The target is a thioesterase from Leptospira.

Target sequence: MKTEELTEIRKGHSTQIAIRWDELDPNSHVNNKNFQGYLDEARMRAMRDWGFSMEKLKTQSFGPVILSIQLDFKREINYPETILIESDLFLKTATRAVFQQKIICQSNQMVSCNASTDWVILNLNSKRPAKFLEAIGLEKPV

Starting nanobody, numbered sequentially along the chain: QVQLQESGGGLVQAGGSLRLSCAASGNTSIINNMGWYRQAPGKEREFVAAIYLDGITAYADSVKGRFTISRDNAKNTVYLQMNSLKPEDTAVYYCASNVGEYWGQGTQVTVSS

Every structure and outcome here is a computed prediction, and none rests on a binding measurement.

## Step 1: Position 99

What is the expected binding outcome of V99L?

Result: Probably improved binding. In the binder's CDR3, Val99 packs against target Ile104, Gln109 and Val111. The longer leucine keeps only Ile104, and the salt bridge from binder Glu101 to target Lys102 disappears. Leucine is a natural hydrophobic partner for isoleucine, but the contacts alone do not explain the gain. V99L becomes the incumbent, the best design so far and the basis for the next step.

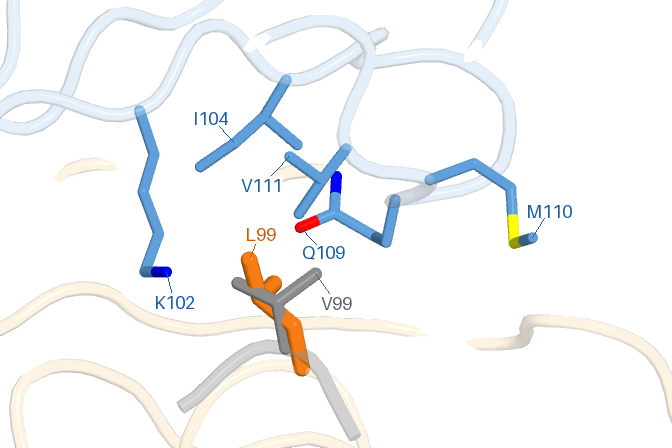
V99L near target Lys102, Ile104, Gln109 and Val111, with the old side chain gray, the new one orange and target residues blue. Here and below, any dashes link polar atoms that lie close in one sampled model; some don't hold up in repeat predictions, and the text doesn't count them.

## Step 2: Positions 31 and 54

Is I31L+D54L predicted to harm or help the complex?

Result: Very harmful. Binder Ile31 in CDR1 only grazes target Lys11, whereas Asp54 in CDR2 hydrogen-bonds to the side chain and backbone of target Ser14. The variant has no reliable pose. Leucine's side chain cannot form those bonds, a plausible cause, though neither mutation is tested alone. The incumbent stays.

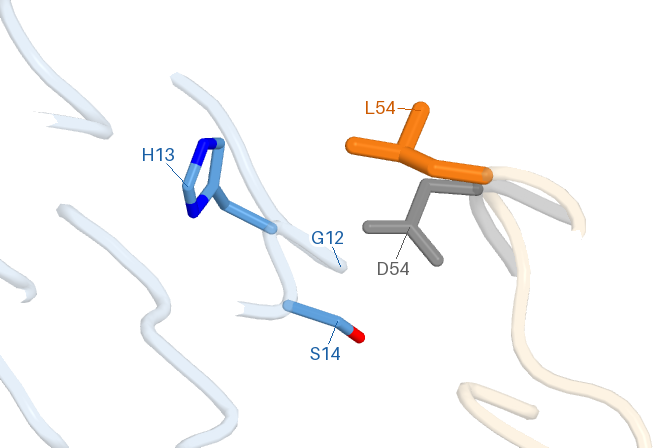
D54L beside target Gly12, His13 and Ser14.

## Step 3: Positions 29, 30 and 50

Is predicted binding enhanced by S29E+I30L+A50G?

Result: No, greatly diminished. In the incumbent's CDR1, Ser29 makes a backbone hydrogen bond to target Lys11, which Ile30 brushes. Its Ala50, in CDR2, rests on target Gln109. Glycine removes that methyl group and adds flexibility, but without a credible pose the cause remains open. All three mutations are dropped.

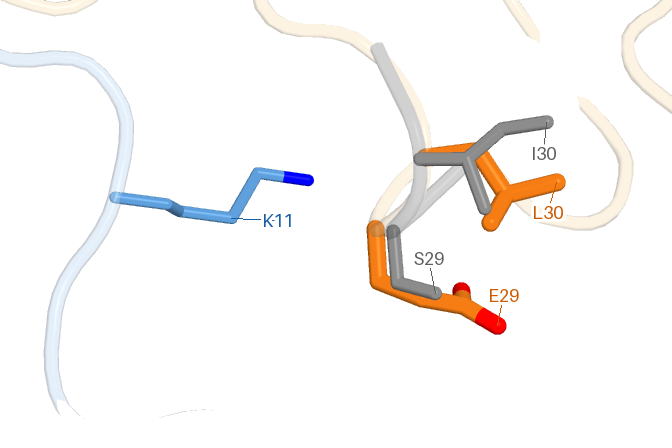
S29E and I30L near target Lys11.

## Step 4: Positions 29, 56 and 99

What binding outcome is expected from S29I+I56R+L99P?

Result: Probably much weaker binding. Besides changing Ser29, this replaces binder Ile56, which lies against target Gln16, and Leu99, which meets target Ile104. No dependable pose emerges. Arginine brings charge to a packing position and proline constrains the CDR3 backbone, so either could contribute. The incumbent holds.

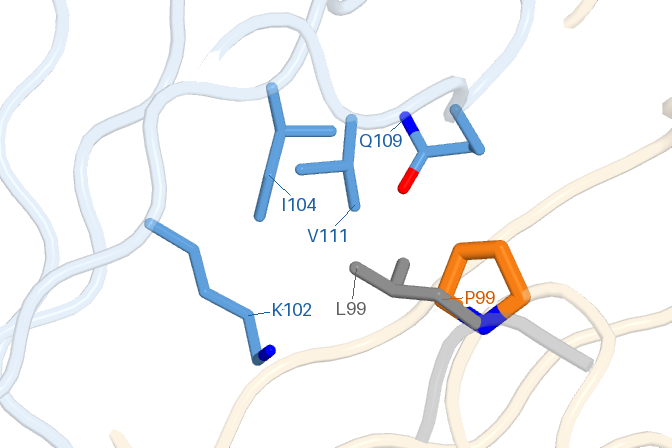
L99P laid onto the incumbent's pose, near target Lys102, Ile104, Gln109 and Val111.

## Step 5: Positions 30 and 58

Should we expect I30W+A58L to harm or help the complex?

Result: Harmful. The binder's bulky Trp30 reaches target Thr3 and Glu4, where isoleucine only skimmed Lys11. In CDR2, Leu58 meets target Gln106 just as alanine did, while framework Phe47 loses target Ser107. Reaching new residues evidently need not pay, and these contacts do not identify the costly mutation. Neither is kept.

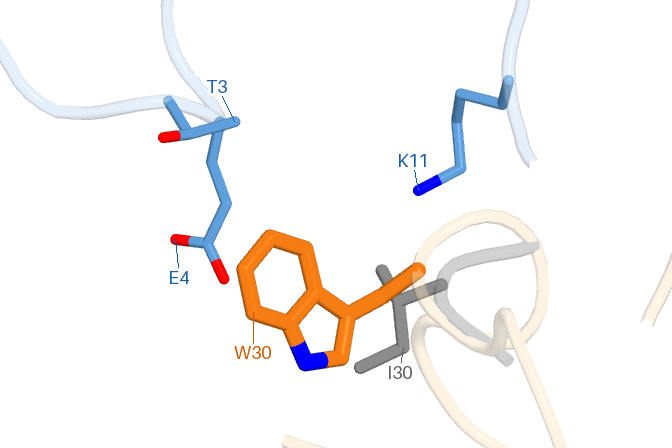
I30W with target Thr3, Glu4 and Lys11.

## Step 6: Position 33

Does N33D enhance predicted binding?

Result: No, sharply diminished. Binder Asn33 in CDR1 hydrogen-bonds to target Glu86, and the variant cannot be placed with confidence. Aspartate has almost the same shape, but exchanges a hydrogen-bond donor for a negative charge. Repulsion from the glutamate is the likely explanation. Asn33 stays.

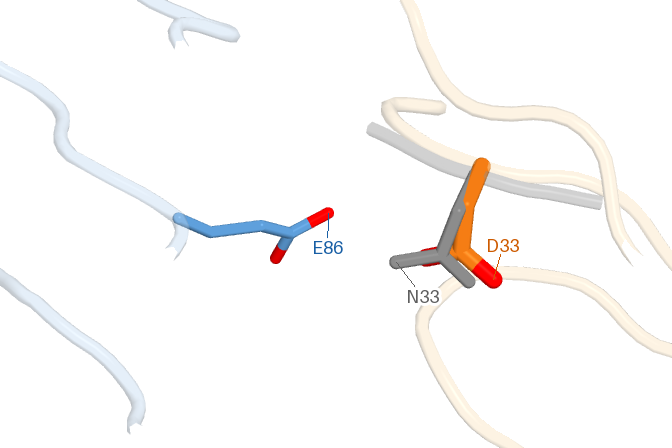
N33D laid onto the incumbent's pose, beside target Glu86.

## Step 7: Positions 32, 54 and 58

What is the expected effect of N32I+D54N+A58L on binding?

Result: Probably a large loss. Binder Asn32 in CDR1 hydrogen-bonds to target Lys11 and Asp88 and lies against Glu86. Isoleucine offers these charged residues no polar partner. That may be why no convincing pose appears, but the binder's contacts with target Ser14 and Gln106 are also at stake, through positions 54 and 58. The incumbent remains.

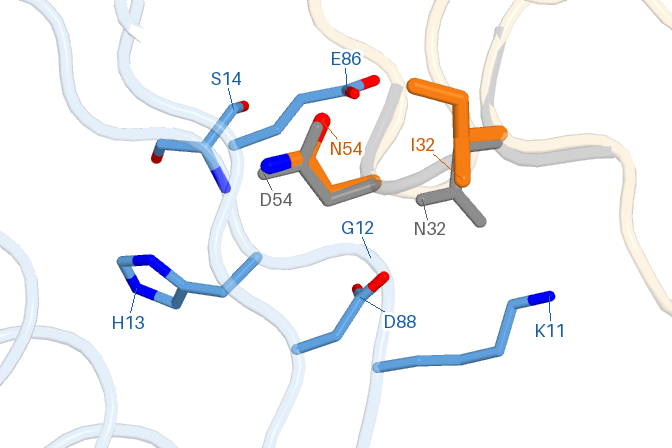
N32I and D54N laid onto the incumbent's pose, near target Lys11, Ser14, Glu86 and Asp88.

## Step 8: Positions 29, 52 and 99

Is S29M+Y52Q+L99G harmful or helpful to the modelled complex?

Result: Strongly harmful. Binder Tyr52 in CDR2 covers target Leu84, Glu86, Ile104 and Gln109, hydrogen-bonding to the last. Glutamine lacks its broad ring, and glycine at 99 removes the side chain facing Ile104. Lost packing could explain the absence of a trustworthy pose, although the Ser29 mutation may contribute. The variant is discarded.

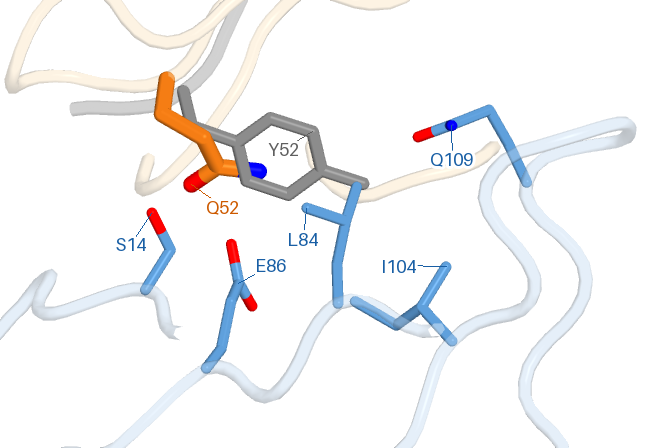
Y52Q laid onto the incumbent's pose, near target Leu84, Glu86, Ile104 and Gln109.

## Step 9: Positions 56 and 58

Is binding predicted to be enhanced by I56V+A58I?

Result: Yes, enhanced. Binder Ile58 retains alanine's contact with target Gln106 and also reaches hydrophobic Leu84. The smaller Val56 only brushes target Ser14, Gln16 and Leu84, and binder Phe47 loses target Ser107. The added nonpolar packing may outweigh these losses, though the two mutations cannot be separated. Both join the incumbent.

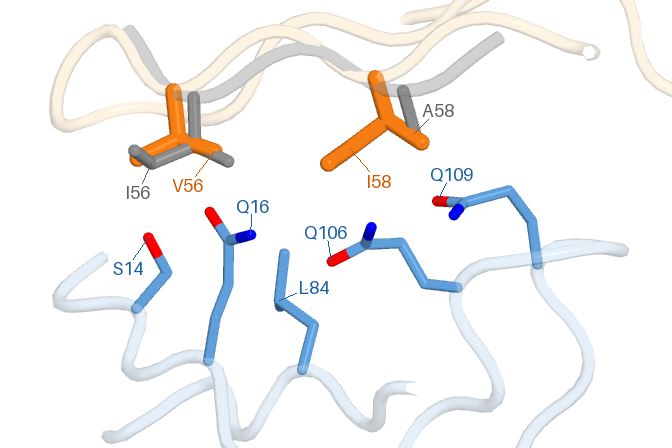
A58I and I56V near target Ser14, Gln16, Leu84 and Gln106.

## Step 10: Positions 52 and 53

What is the expected binding outcome of Y52W+L53Y?

Result: Probably greatly diminished binding. Binder Tyr52 sits on the target patch around Leu84, and Leu53 lies against target Lys11 and Gly12. Enlarging both neighbors might crowd CDR2 in this sequence, but there is no reliable pose to confirm that. The incumbent is unchanged.

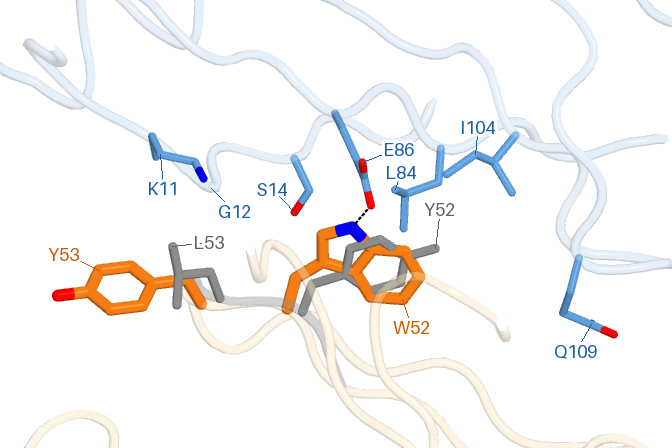
Y52W and L53Y near target Lys11, Gly12, Leu84 and Glu86.

## Step 11: Positions 32, 54 and 58

Is N32Y+D54N+I58T expected to harm or help the complex?

Result: Very harmful. Tyrosine puts a large ring where binder Asn32 bonds to target Lys11 and Asp88. Threonine offers target Leu84 less nonpolar surface than Ile58 does, and Asn54 removes a charge beside target Gly12, His13 and Ser14. With no credible pose, their effects cannot be untangled. None is carried forward.

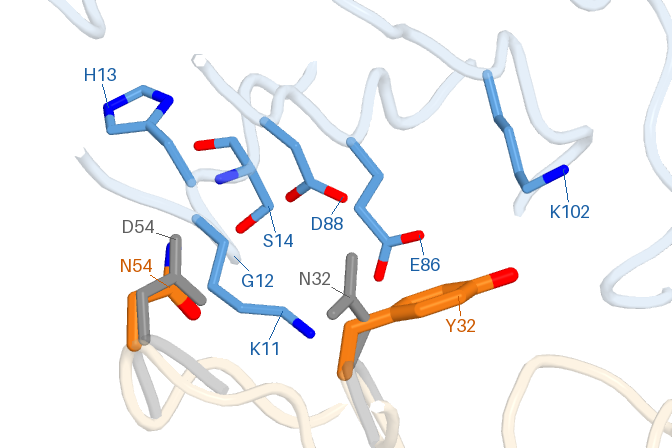
N32Y and D54N laid onto the incumbent's pose, near target Lys11, Ser14, Glu86 and Asp88.

## Step 12: Positions 32, 56 and 58

Does the N32G+V56S+I58L variant enhance predicted binding?

Result: No, greatly diminished. The binder adopts a different pose, with Gly32 grazing target Gly137 and Leu138, Ser56 against target Lys140, and Leu58 just reaching that lysine. Removing the hydrogen bonds of Asn32 while altering the packing near target Leu84 may leave too little to hold the original site. The incumbent stands.

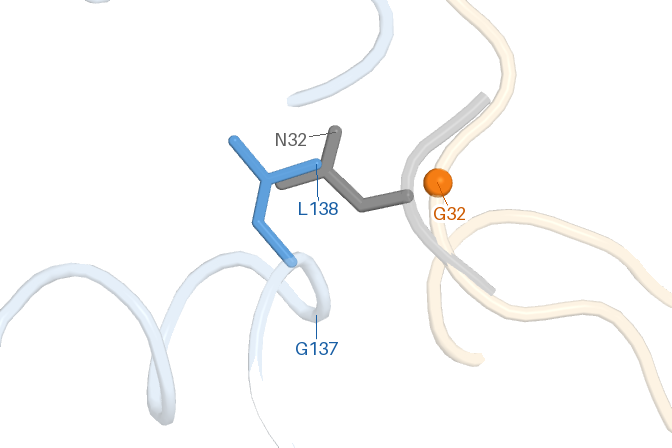
N32G near target Gly137 and Leu138, with the old binder laid onto the new pose.

## Step 13: Positions 32, 52 and 54

What binding outcome is expected from N32R+Y52W+D54N?

Result: Probably improved binding. Binder Arg32 gives up the bond to target Lys11 but forms a salt bridge with Asp88 and packs against Gly12 and Glu86. A positive charge suits this acidic pair. Binder Trp52 leaves target Ile104 and Gln109, keeps Leu84, adds Ser14 and hydrogen-bonds to Glu86.

Binder Asn54 bonds to target His13 and the Ser14 backbone, while the backbone bond to target Gly12 passes from binder position 54 to Leu53. Binder Val56 settles against target Ser14 and Gln16, and Phe47 loses target Asn108.

Y52W and D54N both appeared in variants that fared badly, so their company seems to matter. No single mutation can take the credit, and all three enter the incumbent.

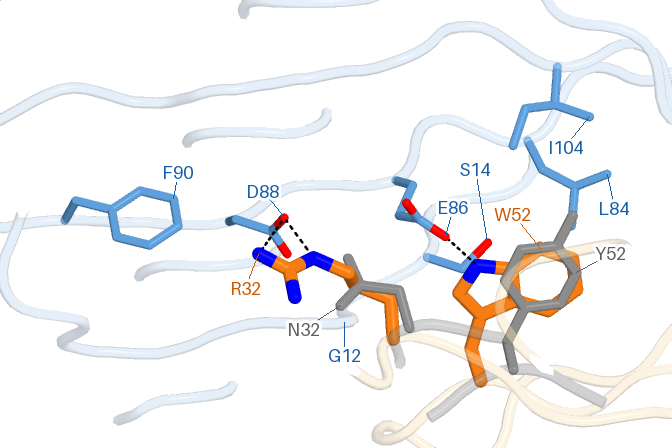
Y52W and N32R near target Ser14, Leu84, Glu86 and Asp88.

## Step 14: Positions 30 and 53

Is I30M+L53Y predicted to harm or help the complex?

Result: Neither; roughly neutral. Binder Tyr53 keeps leucine's contacts with target Lys11 and Gly12 and adds a hydrogen bond to Lys11, which Met30 merely brushes, as isoleucine did. The backbones of binder Thr28 and Ile31 also bond to Lys11, and Trp52 gains target Gly12. These additions bring no clear benefit, perhaps because bonds to an exposed lysine compete with water. The incumbent stays.

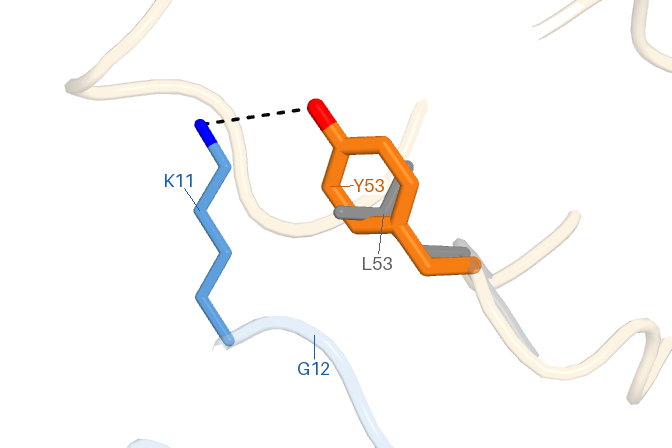
L53Y beside target Lys11 and Gly12.

## Step 15: Positions 30, 53 and 57

Is predicted binding enhanced by I30M+L53Y+T57H?

Result: Yes, enhanced. The contacts gained around target Lys11 and Gly12 match those of the previous step. The only further mutation is T57H in the binder's CDR2, so it appears to tip the balance. Yet histidine, like threonine, scarcely reaches target Gln16, leaving the gain unexplained by contacts. This variant becomes the incumbent.

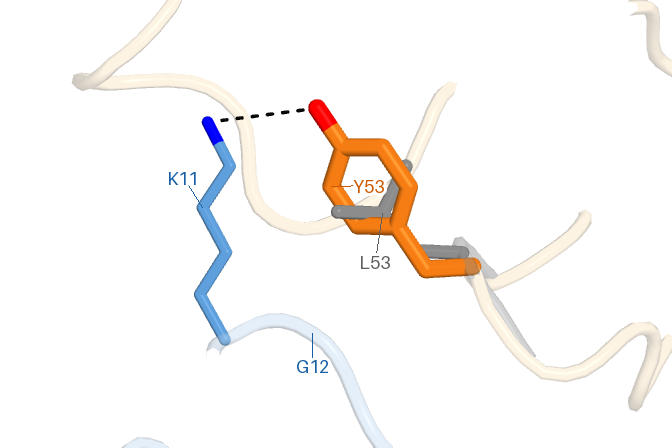
L53Y with target Lys11 and Gly12.

## Step 16: Position 58

What is the expected binding outcome of I58N?

Result: Probably much weaker binding. Binder Asn58 still meets target Leu84 and Gln106, and even adds a hydrogen bond to Gln109. Placing a polar amide against leucine probably costs more than that bond returns. Ile58 is retained.

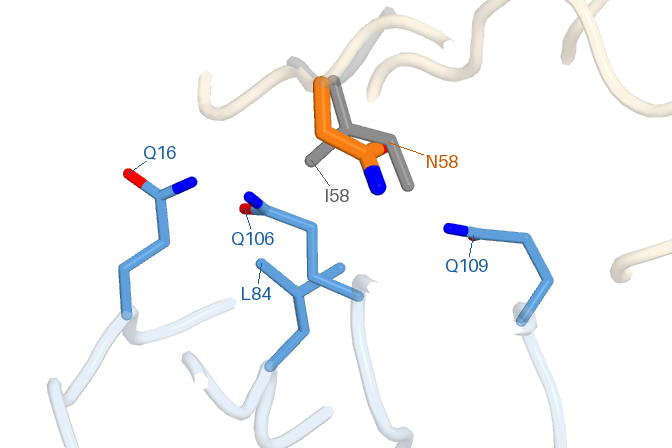
I58N near target Gln16, Leu84, Gln106 and Gln109.

## What the target wants

The best design comes from step 15 and carries I30M+N32R+Y52W+L53Y+D54N+I56V+T57H+A58I+V99L. It has a confidently modelled interface and is predicted to bind far better than the start.

Final sequence: QVQLQESGGGLVQAGGSLRLSCAASGNTSMIRNMGWYRQAPGKEREFVAAIWYNGVHIYADSVKGRFTISRDNAKNTVYLQMNSLKPEDTAVYYCASNLGEYWGQGTQVTVSS

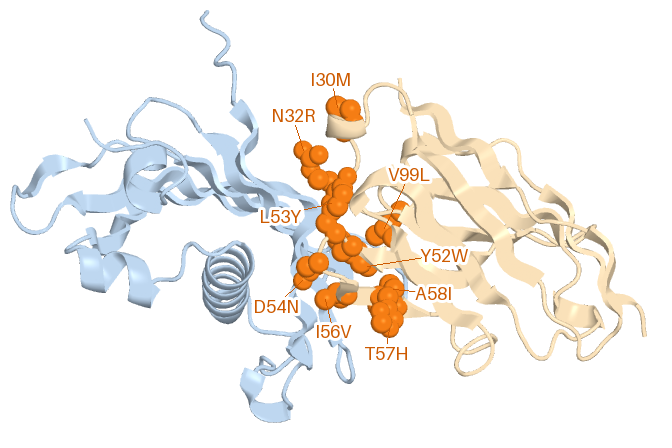
The final complex, with the target pale blue, the binder pale orange and the side chains that differ from the start as orange spheres.

The predictions favor an interface carried mainly by the binder's CDR1 and CDR2. Target Glu86 and Asp88 are best met by donors and positive charge, supplied by binder Arg32, Asn33 and Trp52. The target stretch from Lys11 to Ser14 takes hydrogen bonds from the CDR1 backbone, Tyr53 and a small polar side chain at binder position 54.

Around target Leu84 and Ile104, the predictions favor nonpolar packing: an aromatic ring at binder position 52, isoleucine at 58 and leucine at 99. Binder Val56 and Phe47 add contacts with target Gln16 and Gln109, respectively. Histidine at binder position 57 appears useful for reasons the contacts do not show.

The clearest things to avoid are a negative charge at binder position 33 and a polar amide at 58. Removing the polar side chains at 32 or 54, or the ring at 52, also looks risky, though that evidence comes only from combined mutations.